Substitutions in a minibinder against a CZB domain-containing protein

A histidine flanked by leucines and isoleucines marks the binding site on the target, a CZB domain-containing protein from Nautiliaceae. The site is mostly helical, with charged residues bordering a long hydrophobic strip, and the binder is a 73-residue miniprotein with three helices. All structures and binding outcomes here come from prediction, and none has been measured.

Target sequence: MAIESKDDVDEVSAMIEGFRDKSLENKKYVDLASLRLLMDLAKLSHLIYKLNTHDSIIEEKEIPLTKDNECEFGRWLLMQDTVNKIGCYPEYKQIKDTLHKKIHALTNRALECIPEHSCINQKDKIIEIFKEIEHVSESLEKTMDILFEKYSEKPCNT

Starting binder sequence: MDLEKLDDKLEKAVRKYLIKWLEAVFDNKDDDKDKDKRRKRANEFYKEPKAFKKAAVILAEAMKSLLGALKKV

Folding the sequences together gives this model.
């Protein structure tokens, strides 16, 4: 009698605990997928930005200069929810304060030839700037991957 | 499909061509100051960079839709 009643309670408790564990795992998976996707969107957005910059230099056609805090990725970095989620990692500060700013600064420097129609005269400088943009872009990509790995192992505030 | 690997492949392809494309367009020929000749040389290479940009835009739109769906879960 008492053994059967205890076995029933233990069985229900195990089922409830299993459901809670599965629900927590699903939430973690959704959070990881969302962060991965945001980082991949950032890579694509900067790819499109680099191609537009390249076209502008070839055509010597002015485009608006974009500050790092005005692009979609830059605004996402500054959102409080983002800071709460990933702000504890040193890689967040490297991305926000160094790597992303440097990409925008280098791009804006390359565009300086356009108002004076001097891009041909500055071709060696512009090529070197684009080489540095690609070097910084590679560093940004690697740093985002490290940040994602750290987040997947131990989220902030846990 | 693994969107992360597709994104990496696309970026590596564009990196491969960006420097070569600039060098080809800014080739040190006598006609570098002729805007129409520079555009013609750029057009010989525009197919790949233009296709990469179009693919990147389409992929970014798909990723934004997926992200919106994940936020509703």

Each mutant is built on and compared with the working design, the best binder up to that point.

When Leu3Thr is introduced into the starting design, predicted binding is essentially unchanged. Leu3, in binder helix 1, only grazes target Leu37, and threonine makes no steady contact. Binder Glu4 also stops packing against target Arg36. The position seems peripheral, and leucine stays.

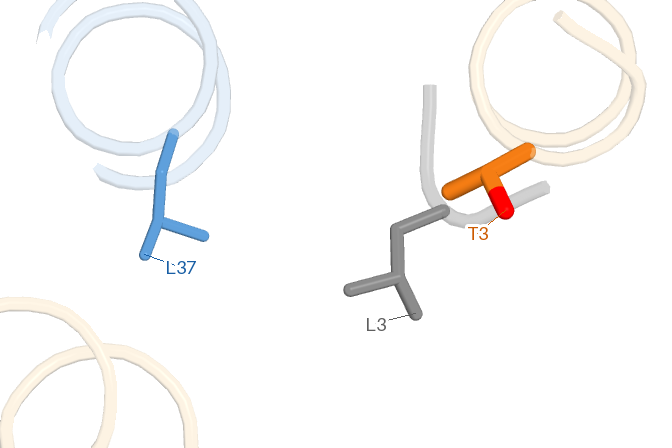
Leu3Thr beside target Leu37, with the old side chain in gray, the new one in orange and the target in blue. Only one of the repeated predictions is pictured each time, with dashes for its possible hydrogen bonds; the discussion ignores those that don't recur across predictions.

Carrying Phe26Leu, the binder is expected to attach about as firmly as before. From the loop after helix 1, Phe26 rests against target Ile57, Cys119, Ile120 and Lys123, with a backbone hydrogen bond to Lys123. Leucine keeps only the packing against Ile120 and Lys123, while binder Asp27 now reaches Lys123. A smaller hydrophobic residue apparently suffices, but it is not adopted.

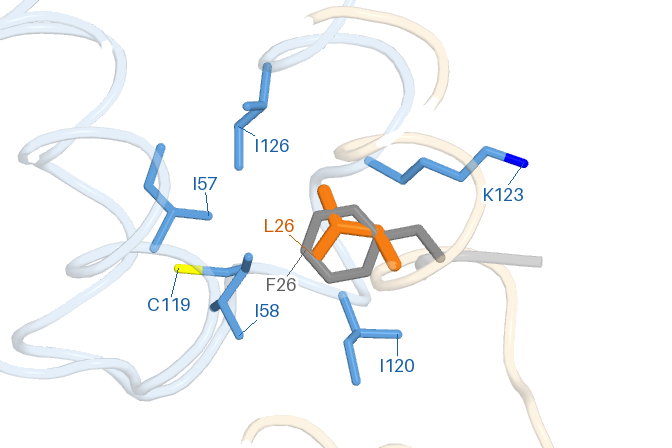
Phe26Leu among target Ile57, Cys119, Ile120 and Lys123.

With Val57Phe/Met63Ser in place, the modelled binder roughly matches the working design. Both helix 3 positions lose packing: phenylalanine only brushes target Ile48, and serine gives up most of methionine's contact with target Leu37, Asp40 and Leu41. Binder Leu67 also loses Leu37. A new salt bridge from binder Glu23 to target Lys131 may compensate. Neither substitution is kept.

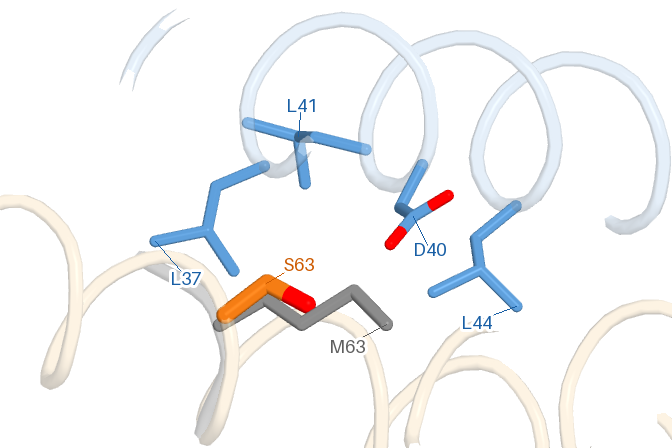
Met63Ser with target Leu37, Asp40, Leu41 and Leu44.

When Val73Gln is introduced, predicted binding improves. The binder's C-terminal valine lies just within reach of target Val30, whereas glutamine has no lasting contact, and binder Arg38 loses its packing against target Ile120. The contacts do not explain the gain, although a polar residue may suit an exposed chain end. This mutant becomes the working design.

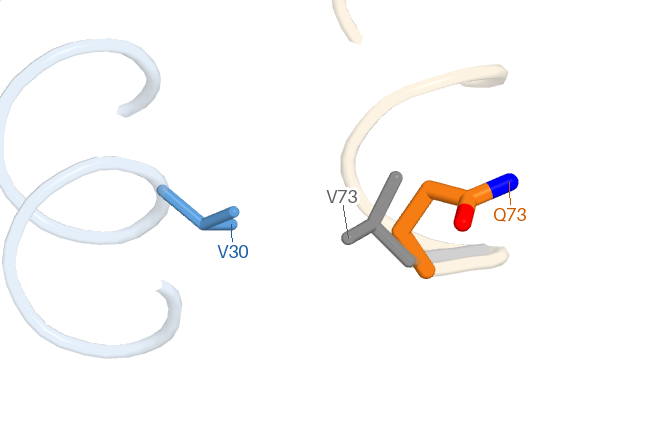
Val73Gln near target Val30.

Carrying Glu4Lys/Lys53Tyr, the binder is predicted to attach more firmly. In helix 1, Glu4 forms a salt bridge with target Arg36 but sits close to the like charge of Asp40. Lysine packs against both, relieving the acidic pairing while approaching the positive charges of target Arg36 and Lys43. In helix 3, Tyr53 keeps lysine's packing against target Ile48 and Leu51 but loses its hydrogen bond to Asn52 and salt bridge to Asp55. An aromatic ring may suit that hydrophobic patch better, though the two effects cannot be separated. Both substitutions are carried forward.

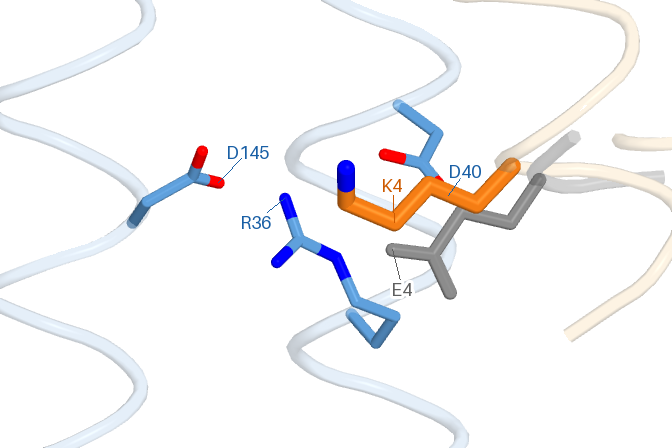
Glu4Lys with target Arg36, Asp40 and Asp145.

With Glu11Pro/Leu22His in place, the binder is computed to fall far behind the working design. Beforehand, Glu11 forms a salt bridge with target Lys50, and Leu22 lies against target His54 and Phe130. The mutant cannot be placed reliably, so its contacts are unknown. Proline may disrupt helix 1, and histidine may be too polar to replace leucine. Both are discarded.

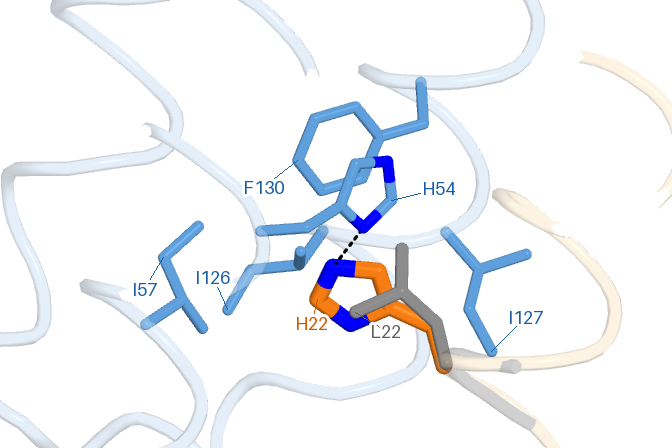
Leu22His among target His54, Ile57, Ile127 and Phe130.

When Asp7Gln/Val25Ala is introduced, predicted binding improves greatly. Asp7 holds a negative charge near target Asp40, whereas neutral glutamine packs against that residue and hydrogen bonds to its backbone. At the other end of helix 1, alanine preserves valine's contact with target Ile58. Binder Lys4 gains a salt bridge to Asp40, and binder Leu18 a backbone hydrogen bond to target His54, although salt bridges to target Lys43 and Lys50 disappear. Relief of repulsion is a plausible cause, but Val25Ala may contribute. Both enter the working design.

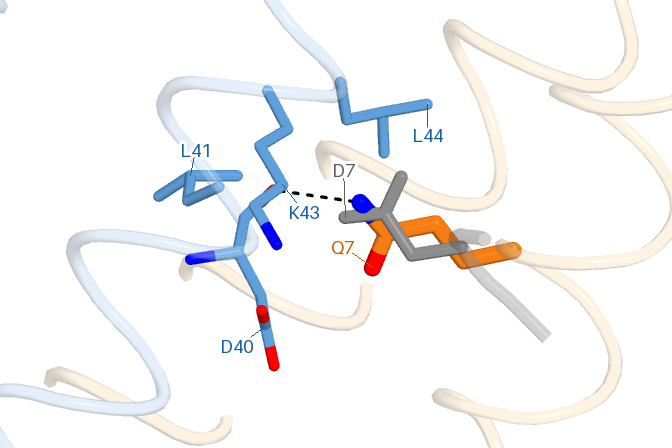
Asp7Gln with target Asp40, Leu41, Lys43 and Leu44.

Carrying Glu11Lys/Arg15Tyr, the binder is expected to attach far less firmly. In helix 1, Glu11 lies against target Leu47 and near Glu141. Lysine forms a salt bridge with Glu141 but leaves Leu47 and approaches target Lys43. Arg15 hardly reaches target Glu134, while tyrosine contacts target Leu47, Lys50 and Glu134 and hydrogen bonds to Lys50 and Glu141. These gains may be outweighed by losses nearby, where binder Lys4 releases target Asp40 and binder Leu10 leaves Leu47. The pair is dropped.

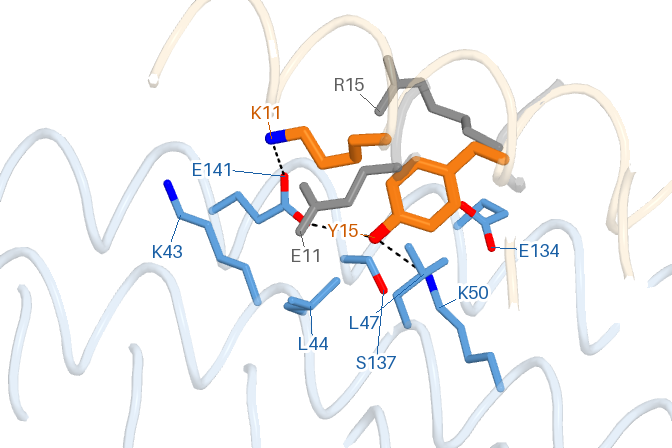
Glu11Lys/Arg15Tyr with target Lys43, Leu47, Lys50, Glu134 and Glu141.

With Leu67Tyr in place, the binder is predicted to perform much like the working design. Either side chain at this helix 3 position rests against target Ser34, Leu37 and Leu38, which suggests room for a ring but no benefit from it. Leucine is retained.

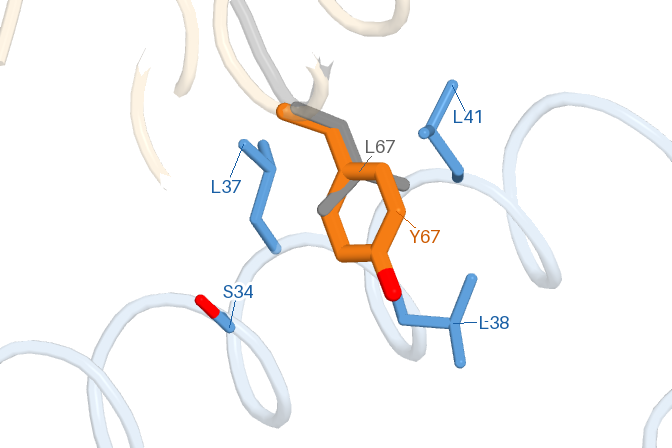
Leu67Tyr beside target Ser34, Leu37 and Leu38.

When Arg15Tyr/Ala60Asn is introduced, modelled binding weakens sharply. Tyr15 packs against target Glu134, which arginine only skims. In helix 3, Asn60 keeps alanine's contact with target Leu44, reaches Ile48 and hydrogen bonds to Ser45, while binder Lys4 loses its packing against target Asp40. A larger polar group may fit this hydrophobic stretch poorly, but Arg15Tyr, shared with an earlier weakened mutant, could equally be responsible. Neither is kept.

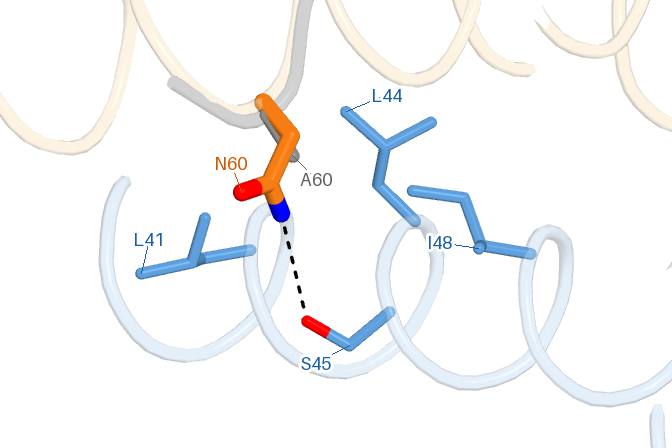
Ala60Asn with target Leu44, Ser45 and Ile48.

Carrying Pro49Tyr/Lys64Arg, the binder is predicted to hold the target much less firmly. Pro49, early in helix 3, makes only glancing contact with target Leu51 and His54, whereas tyrosine packs against Leu51 and hydrogen bonds to its backbone. Arg64 reproduces lysine's contact with target Leu41 and salt bridge to Glu72, so position 49 is the likelier cause. The working design stands.

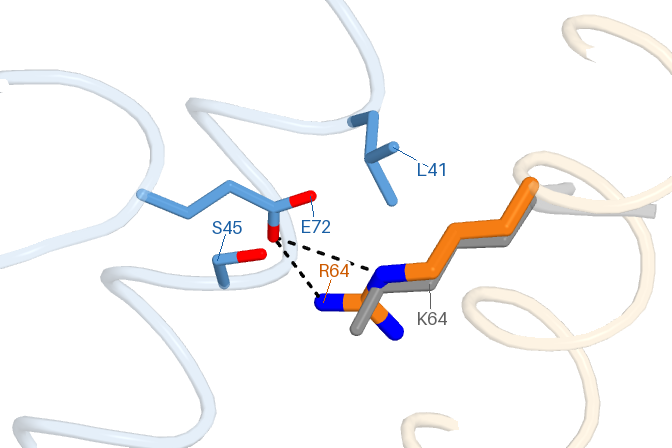
Lys64Arg with target Leu41, Ser45 and Glu72.

With Pro49Tyr alone in place, the modelled binder underperforms the working design by a wide margin, so the loss does not require Lys64Arg. Tyrosine again bonds to the backbone of target Leu51, and it packs against Leu51, His54 and Asp55. However, His54 loses its hydrogen bond with binder Leu18 and its contact with binder Trp21. The ring may crowd helix 1, or proline may help shape the start of helix 3. Proline stays.

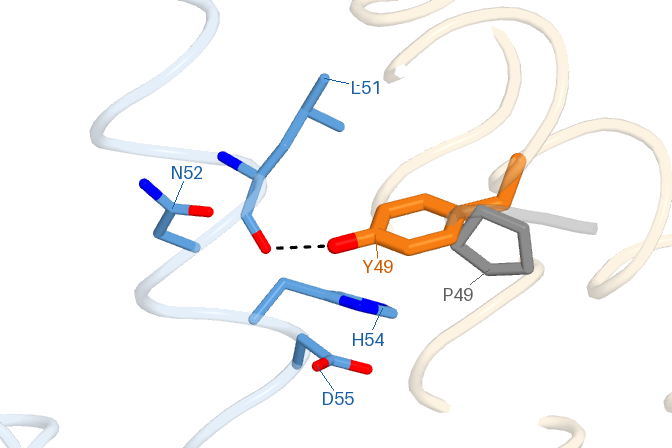
Pro49Tyr among target Leu51, Asn52, His54 and Asp55.

When Glu11Lys/Ile19Leu is introduced, predicted binding is greatly weakened. Lys11 again trades contact with target Leu47 for a salt bridge to Glu141, and binder Lys4 again loses target Asp40. Further along helix 1, Ile19 contacts target Phe130 and Lys131, but leucine reaches only Lys131. Both Glu11Lys mutants fare badly, suggesting that the new bridge shifts the helix unfavorably, though neither isolates it. The pair is set aside.

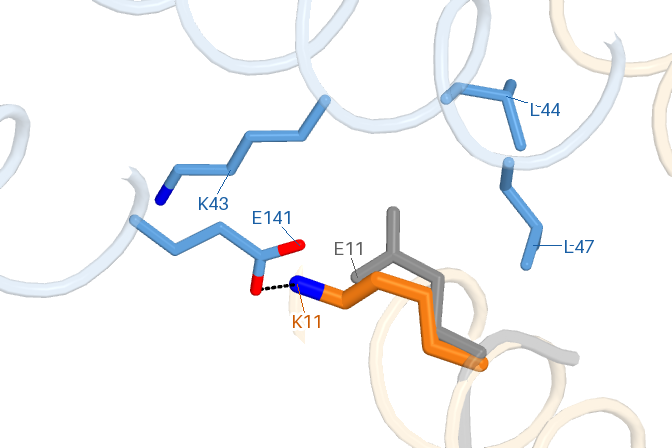
Glu11Lys with target Lys43, Leu47 and Glu141.

Carrying Phe26Glu/Arg39His, the binder is expected to attach far more weakly, and no dependable bound arrangement emerges. Glutamate would bring a charge to the patch around target Ile57 and Ile120, where phenylalanine and leucine both serve. Histidine, shorter and mostly neutral, is unlikely to sustain the salt bridges from Arg39 in binder helix 2 to target Asp55 and Glu59. Either change could explain the loss, and neither is kept.

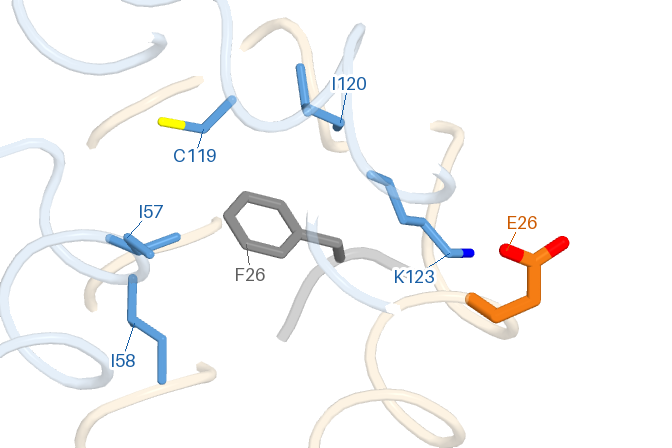
Phe26Glu laid onto the working design's pose, with target Ile57, Cys119, Ile120 and Lys123.

With Glu23Pro/Val57Ala in place, the binder is computed to trail the working design badly. Pro23 preserves glutamate's contact with target Ile127, while Ala57 scarcely reaches Ile48, valine's partner on the target. Binder Lys4 loses target Asp40, and binder Leu18 its hydrogen bond to target His54. Because reduced contact at position 57 is tolerated in an earlier mutant, distortion of helix 1 by proline seems the likelier cause. Both are discarded.

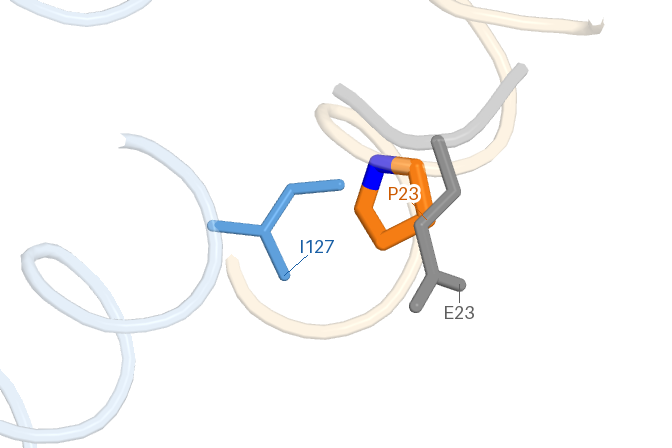
Glu23Pro beside target Ile127.

When Ala56Val is introduced, predicted binding drops steeply. Ala56, in helix 3, sits against target Ile48, and valine extends this contact to Leu44 and Leu47. Yet binder Lys4, Leu10 and Arg38 lose their packing against target Asp40, Leu47 and Ile58, respectively. The branched side chain probably acts as a wedge at a point of close approach, and it is also less favorable in a helix. Alanine is retained.

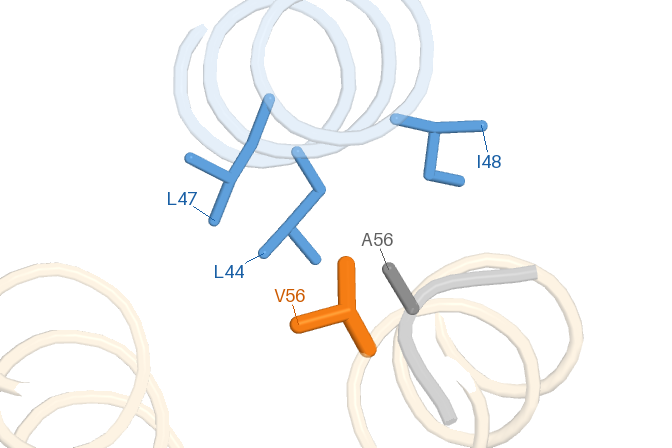
Ala56Val with target Leu44, Leu47 and Ile48.

The best design overall carries Glu4Lys/Asp7Gln/Val25Ala/Lys53Tyr/Val73Gln. It is predicted to bind far better than the starting design, with a confidently modelled interface.

Final binder sequence: MDLKKLQDKLEKAVRKYLIKWLEAAFDNKDDDKDKDKRRKRANEFYKEPKAFYKAAVILAEAMKSLLGALKKQ

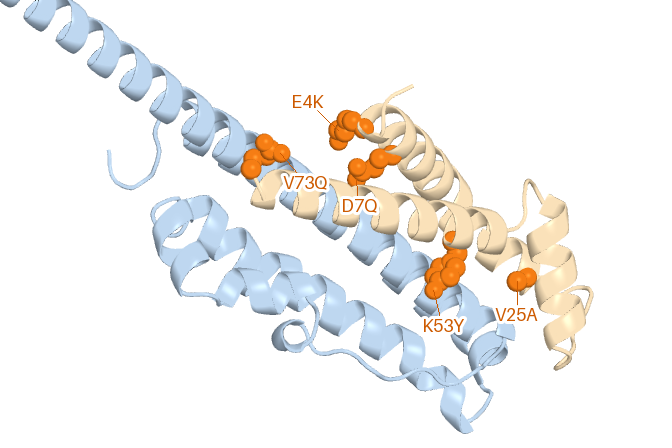
The final complex, with the target in pale blue, the binder in pale orange and the side chains that differ from the start as orange spheres.

The predictions favor a binder that covers this target's hydrophobic strip with closely fitting side chains. Binder Val14, Leu18, Ile19, Trp21 and Leu22 cover the region around target Leu47, His54 and Phe130, and loop position 26 suits phenylalanine or leucine. Helix 3 follows the strip from target Leu51 to Ala33, with tyrosine at binder position 53, alanine at 56 and probably 60, and leucine or tyrosine at 67. At the polar margins, the favored design meets target Asp40 with Lys4 and a neutral Gln7, and sets Arg39, Lys50 and Lys64 against the target's acidic Asp55, Glu59 and Glu72. Glutamine is preferred to valine at the binder's C terminus, while positions 3 and 63 appear more tolerant.

The predictions disfavor valine at binder position 56 and tyrosine in place of Pro49. Less certainly, because the evidence comes from paired substitutions, they argue against proline within helix 1, lysine at 11, tyrosine at 15 and polar residues at 22, 26 or 60. New local contacts often come with weaker predicted binding when they cost existing ones around target Asp40, Leu47 and His54.